User: What surface is there for this nanobody to cover on the pentatricopeptide repeat-containing protein from Rubus argutus?

Target, possibly a single domain: MKDLDCKANTVTYNVLMQMFAESKSTDMVLKLKKEMDENEVEPNGNTYKVLISMYCAMGHWNNAYKFCREMIEEKCLKPSMPVYEMVLKQLRKAGQLRKHEELVETMVDRGFATRPLAV

Starting nanobody: EVQLVESGGGLVQPGGSLRLSCAASGVTFGIIASGWFRQAPGKGREFVATHGTVRGVARTNYADSVKGRFTISRDNAGNSVYLQMNSLRAEDTAVYYCLFVELNPDDPDGYDIYWGQGTQVTVSS

Computed backbone of the complex, before any changes:
């Protein structure tokens, strides 16, 4: 039952983080993410969806980009297409064309996405 | 289907105490977390308190506005959650919603959240 317990721990953190994110308590979301990491509770795609969605809703493109990169590069997790597109949208709105291209390159190189049309 | 029954709300004077209760029925896959949110008139729904178990250890979290005054607890089976509210203030006036989180049996990484219908707490001098 250790595998089920490990998944339950991740889901517990995800739901708590989601509740704080919905109440706009960003500090508590980050505190829970830090506690999750310190307790070696493995984040999953839903963990990053909560973080990235929260920052995208706030217009905080830099933090959304940072967690998207962490998801891909440090945790080796594939962002869902809605999450990926959400971050790209924030980068375009912020005029962050270099970081936009870097994320597209990373996703294409990893085989997670196809390159969008240049138009 | 999970159904929630809330109780314990009412009218109380400032400085008073109330104990909210929320019982879940129809739980099949197990409750992994529970909590309380509240909504004051003209405001959005605000986090109050949560209880969950991580690595076999109970984890509680509180909004800064209620720390030291409110205590969340669960019964041994985990199908009831309680909120002990002490030193109540006018600012605590709100509809209080309990919630329960159950693991989704069809998605091992997913969950379902069930909300109560709300119970009114009114603190007036």
């Amino acid at each position: 039952m250790k595998d089920l317990d490990c998944k339950a721990n991740t889901v517990t953190y995800n739901v708590l983080m989601q509740m704080f994110a919905e109440s706009k308590s960003t500090d508590m979301v980050l505190k829970l993410k830090k506690e999750m990491d310190e307790n070696e509770v493995e984040p999953n795609g839903n963990t990053y969806k909560v973080l990235i969605s929260m920052y995208c809703a706030m217009g905080h493109w830099n933090n959304a980009y940072k967690f998207c990169r962490e998801m891909i590069e440090e945790k080796c997790l594939k962002p869902s297409m809605p999450v990926y597109e959400m971050v790209l949208k924030q980068l375009r709105k912020a005029g962050q064309l270099r970081k936009h291209e870097e994320l597209v390159e990373t996703m294409v190189d990893r085989g997670f996405a196809t390159r969008p049309l240049a138009v | 289907e999970v159904q929630l029954v809330e109780s314990g709300g009412g009218l109380v004077q400032p400085g008073g105490s109330l104990r909210l209760s929320c019982a879940a029925s129809g739980v099949t896959f197990g409750i992994i977390a529970s909590g309380w949110f509240r909504q004051a008139p003209g405001k959005g729904r605000e986090f109050v308190a949560t209880h969950g178990t991580v690595r076999g250890v109970a984890r509680t979290n509180y909004a800064d506005s209620v720390k030291g005054r409110f205590t969340i607890s669960r019964d041994n089976a985990g199908n009831s959650v309680y909120l002990q509210m002490n030193s109540l203030r006018a600012e605590d006036t709100a509809v209080y919603y309990c919630l329960f989180v159950e693991l989704n049996p069809d998605d091992p990484d997913g969950y379902d959240i069930y909300w109560g219908q709300g119970t009114q707490v009114t603190v007036s001098s």

Model: The modelled site is a mostly helical patch that mixes hydrophobic and polar side chains, though the starting nanobody has no reliable placement on it. Every statement about binding, like every structure, comes from computation rather than measurement. Numbering is sequential along each chain, not by an antibody scheme. Each candidate is compared with the template, the best design so far.

User: What does T50I/R55N/V101W/G110T do to the nanobody?

Model: It is predicted to bind better and becomes the template. A defined pose appears: in CDR2, I50 rests against target L16 and N55 hydrogen-bonds to target N9. In CDR3, W101 covers target V15 and M19, while T110 only grazes target V11 and N46. Added hydrophobic contact may help, but none of the four replacements can take the credit alone.

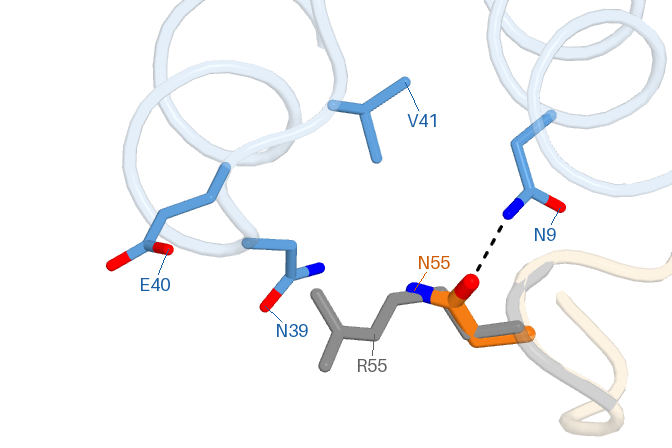
R55N near target N9, N39, E40 and V41, with the old side chain gray, the new one orange and target residues blue. Only one of the repeated predictions is pictured each time, with dashes for its possible hydrogen bonds; the description keeps to bonds found in a majority of the models.

User: What about Y111S in CDR3?

Model: Predicted affinity decreases, so Y111 stays. Its ring lies against target V11 and V15, and with serine the model finds no dependable pose. A small polar side chain probably cannot cover those valines.

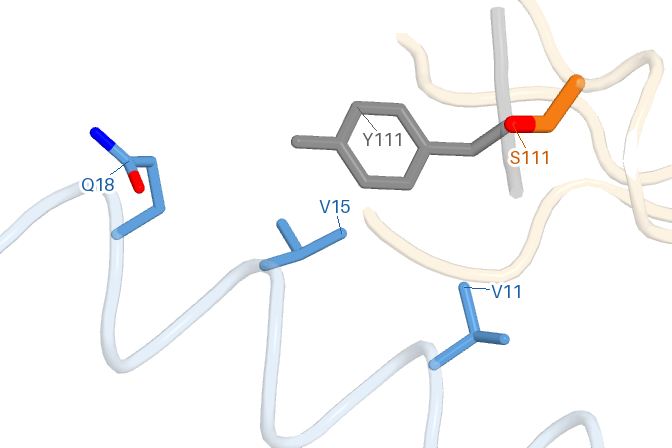
Y111S laid onto the template's pose, with target V11, V15 and Q18.

User: And A33W in CDR1?

Model: This candidate is far less likely to bind, by the model, and is dropped. Binder A33 just brushes target V15, and tryptophan leaves the placement uncertain. There may be too little room for so large a ring.

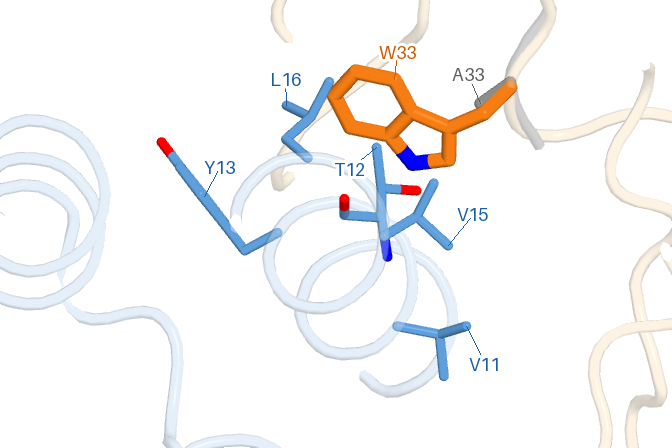
A33W overlaid on the template's pose, beside target V11, T12, Y13, V15 and L16.

User: How does G52Y in CDR2 fare?

Model: It comes out ahead in the prediction and is carried forward. Glycine hardly reaches target T12, whereas tyrosine lies against target L16 and E35 and hydrogen-bonds to E35. A ring with a polar tip seems to suit this mixed surface.

The pose also shifts. Binder R59 gains a hydrogen bond to target N39, and binder N61 moves from target F20 to M28, while binder I32 and V54 lose contact with target V11 and T12, respectively.

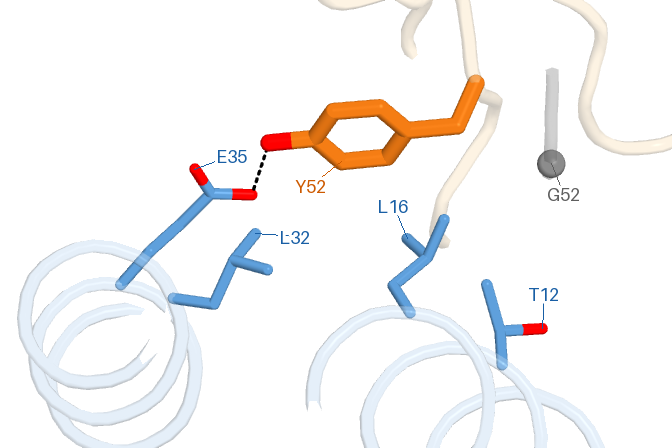
G52Y with target T12, L16, L32 and E35.

User: What happens with Y52R?

Model: Predicted affinity falls sharply, and the template keeps tyrosine. Arginine still meets target L16 and forms a salt bridge with E35, though binder L103 loses target A8. These contacts do not readily explain so large a drop; perhaps a flexible, charged chain fills the space less well than a ring.

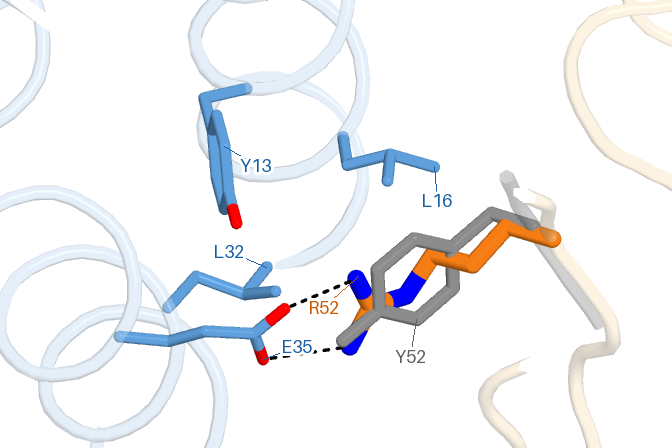
Y52R with target Y13, L16, L32 and E35.

User: And Y52E/L99T/P108G/D109E?

Model: It comes out far behind in the prediction, with no trustworthy pose, and is set aside. In the template, Y52 engages target L16 and E35, P108 leans on target K7, D109 forms a salt bridge with that lysine, and L99 has no consistent partner. Glutamate at 52 could repel target E35, but the three CDR3 replacements may also contribute.

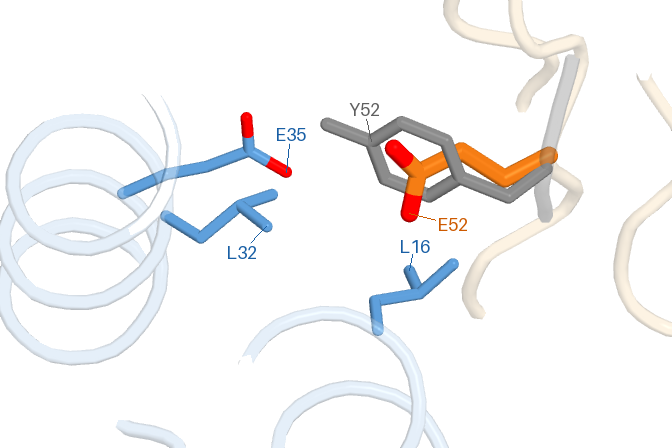
Y52E laid onto the template's pose, with target L16, L32 and E35.

User: What does N55R/W101V give?

Model: This pair is expected to enhance affinity, so both starting residues return to the template. R55 keeps the backbone hydrogen bond to target N9 and gives up asparagine's other bond there, but reaches target N39 and bonds to the backbones of N39 and E40. V101 touches target V15, as tryptophan does.

Elsewhere, binder V54, L103 and I113 gain contact with target T12, V11 and M19, respectively. Arginine's reach or valine's smaller bulk may suit the pose adopted with Y52; their effects are not separated.

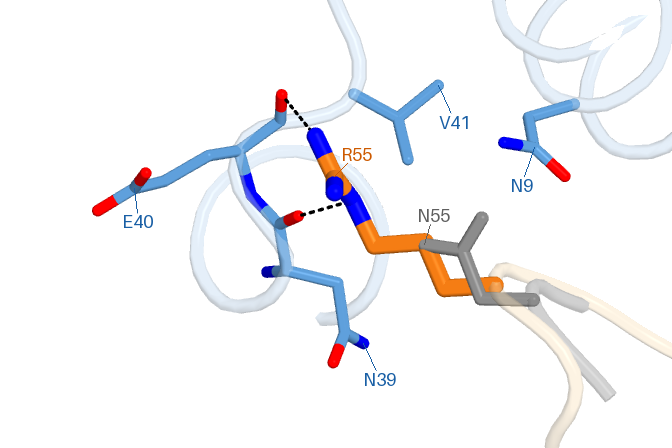
N55R with target N9, N39, E40 and V41.

User: How about Y52A?

Model: It is predicted to bind much worse, so Y52 remains. Tyrosine sits against target T12 and L16 and bonds to E35, while alanine merely skims the first two. Binder R59 and N61 lose their hydrogen bonds to target N39 and K31, and binder I113 leaves target V15, although binder D109 gains a backbone bond to target N46. The ring apparently supports the surrounding interface too.

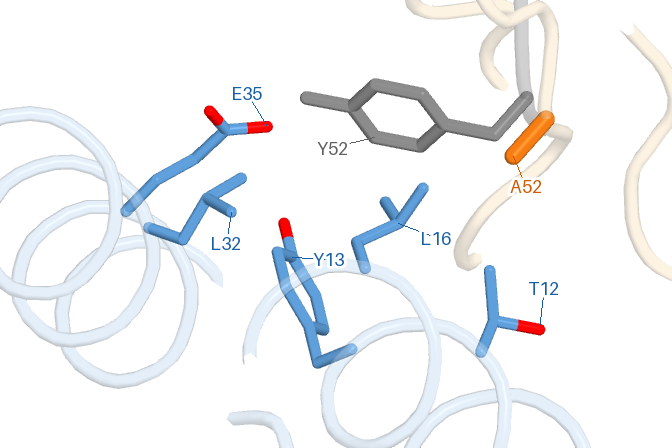
Y52A with target T12, Y13, L16, L32 and E35.

User: And Y52H/V54I, both in CDR2?

Model: The pair is expected to reduce affinity and is not kept. H52 retains target L16 and the bond to E35 but loses T12, while I54 retains target T12 and Y13 but loses N9. Binder F47 gains target M28, but binder Y111 and I113 lose target V11 and V15, respectively. Histidine may be an incomplete substitute for the larger ring, though I54 could share the blame.

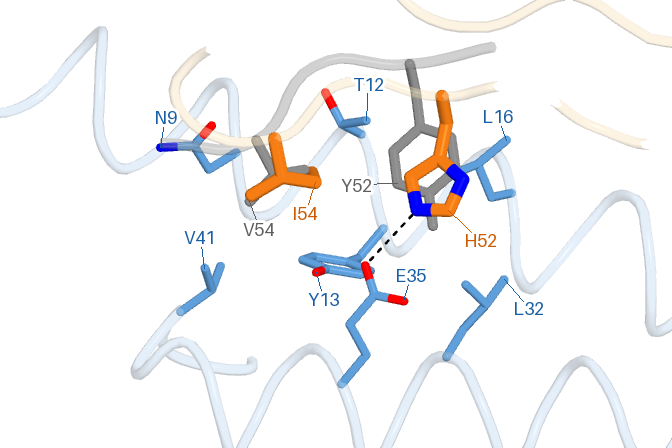
V54I and Y52H with target N9, T12, Y13, L16, L32, E35 and V41.

User: What about V54I/V101L?

Model: Predicted affinity is about level, and the template stands. I54 meets target N9, T12 and Y13 just as valine does, while leucine at 101 trades target V15 for M19. Binder I32, F47 and N61 gain contacts as L99, L103 and Y111 lose some, suggesting that packing is rearranged without net benefit.

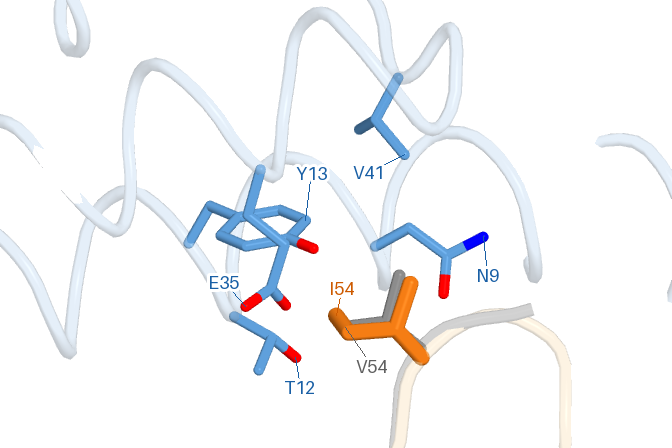
V54I with target N9, T12, Y13, E35 and V41.

User: How does I50T compare?

Model: It comes out roughly even in the prediction, so I50 stays. Both side chains are beta-branched and touch target L16, and threonine's smaller nonpolar surface appears sufficient here.

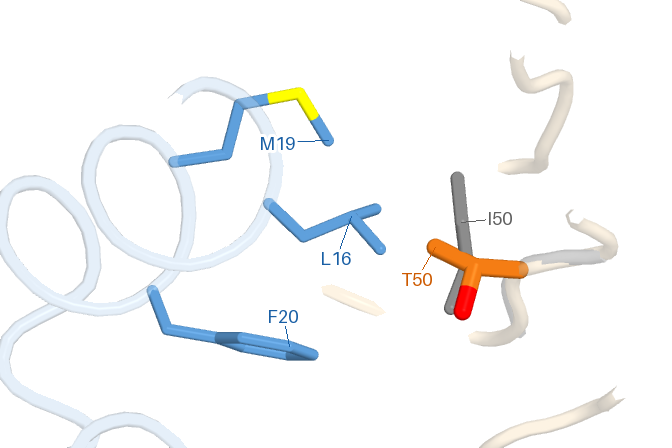
I50T with target L16, M19 and F20.

User: And T110S in CDR3?

Model: This candidate is about as likely to bind, by the model, and the template keeps T110. Either residue only grazes target V11, so threonine's extra methyl group seems to add little.

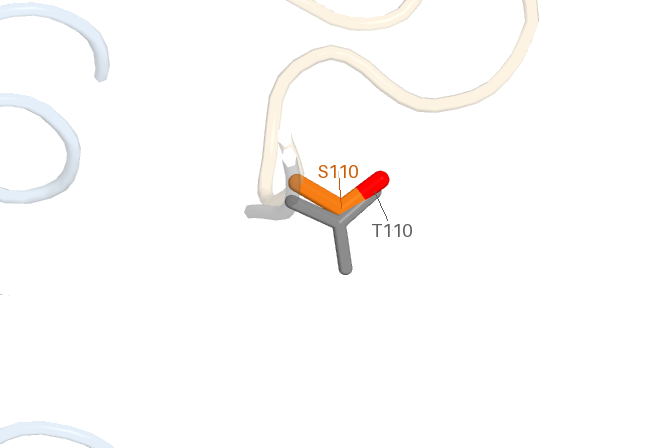
T110S, with no target residue close enough to draw.

User: What does V54Y/V101F do?

Model: Predicted affinity decreases greatly, and both valines stay. Binder V54 fits against target N9, T12 and Y13, and binder V101 against target V15; with two rings, no convincing pose emerges. Crowding is plausible, perhaps chiefly at 54, since earlier templates accommodate tryptophan at 101, but neither replacement is isolated.

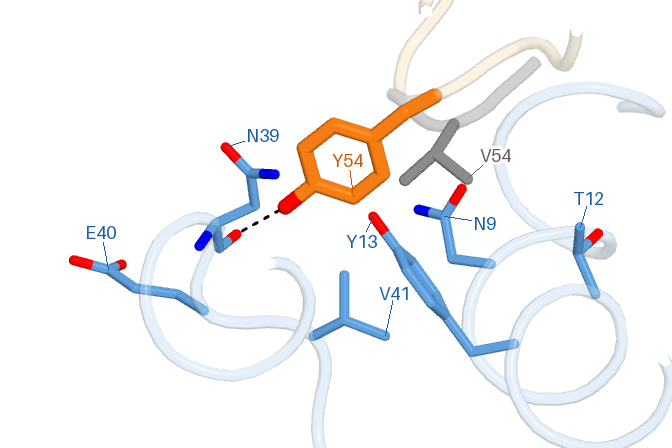
V54Y with target N9, T12, Y13, N39, E40 and V41.

User: How about T110G?

Model: It is predicted to bind better and becomes the template. Glycine, like threonine, scarcely reaches target V11, but nearby binder P108 gains a backbone hydrogen bond to target N46. Since serine makes little difference, the benefit may come from glycine's backbone freedom letting CDR3 settle.

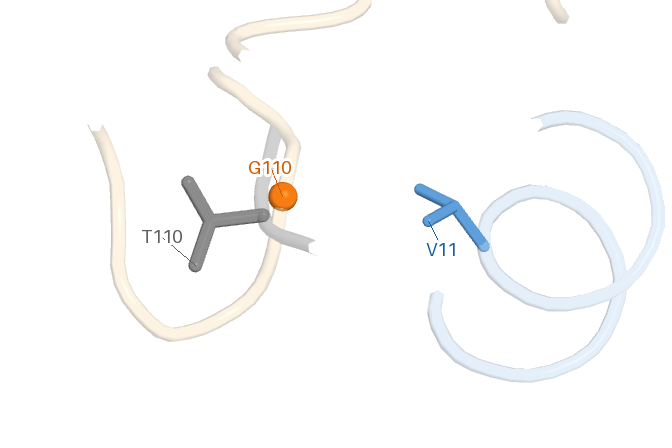
T110G with target V11.

User: And Y52T/L103V?

Model: It falls far behind in the prediction, leaving the template unchanged. T52 keeps target T12 but loses L16 and the bond to E35, while valine at 103 in CDR3 meets target L4 instead of A8 and V11. Binder D109 bonds to target N46 in place of P108, and binder K67 comes near the like-charged target K31. Losing the ring probably matters, as with alanine, but both shortened side chains may contribute.

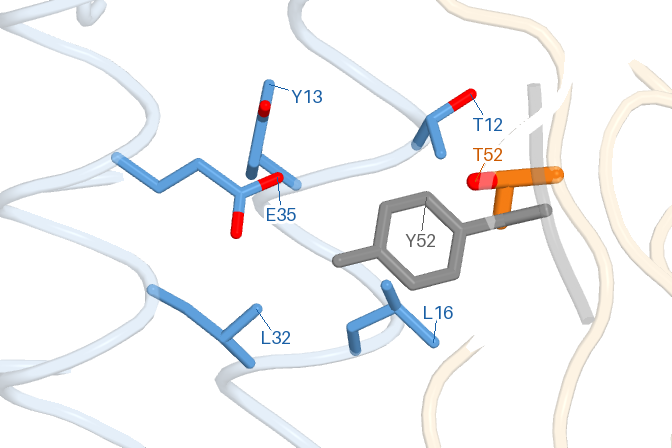
Y52T with target T12, Y13, L16, L32 and E35.

User: Which design is best overall, and what does this target want from a binder?

Model: The best is the template carrying T110G: EVQLVESGGGLVQPGGSLRLSCAASGVTFGIIASGWFRQAPGKGREFVAIHYTVRGVARTNYADSVKGRFTISRDNAGNSVYLQMNSLRAEDTAVYYCLFVELNPDDPDGYDIYWGQGTQVTVSS

It has a confidently modelled interface and is predicted to bind far better than the start, yet differs from it only by T50I/G52Y. Because reversing T50I changes little, Y52 probably accounts for most of the gain.

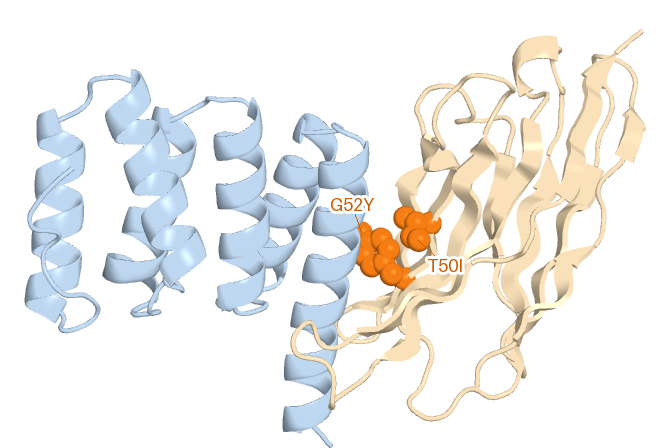
The whole final complex, target pale blue and binder pale orange, with the side chains changed by T50I/G52Y as orange spheres.

The predictions favor tyrosine at binder position 52, spanning target T12 and L16 and bonding to E35. Around it, they favor isoleucine or threonine at 50 and a compact branched residue at 54. Binder R55 and R59 supply long polar side chains for the target's N9, E35 and N39 edge.

In CDR3, they favor an aromatic Y111 over target V11 and V15, a modest aliphatic residue at 101, and glycine at 110. Binder I32, L99, L103 and I113, with framework F37 and F47, complete the modelled hydrophobic cover from target A8 to F20.

They disfavor small or charged residues at 52, even one forming a salt bridge, as well as serine at 111, tryptophan at 33, and aromatic rings at 54 and 101 together.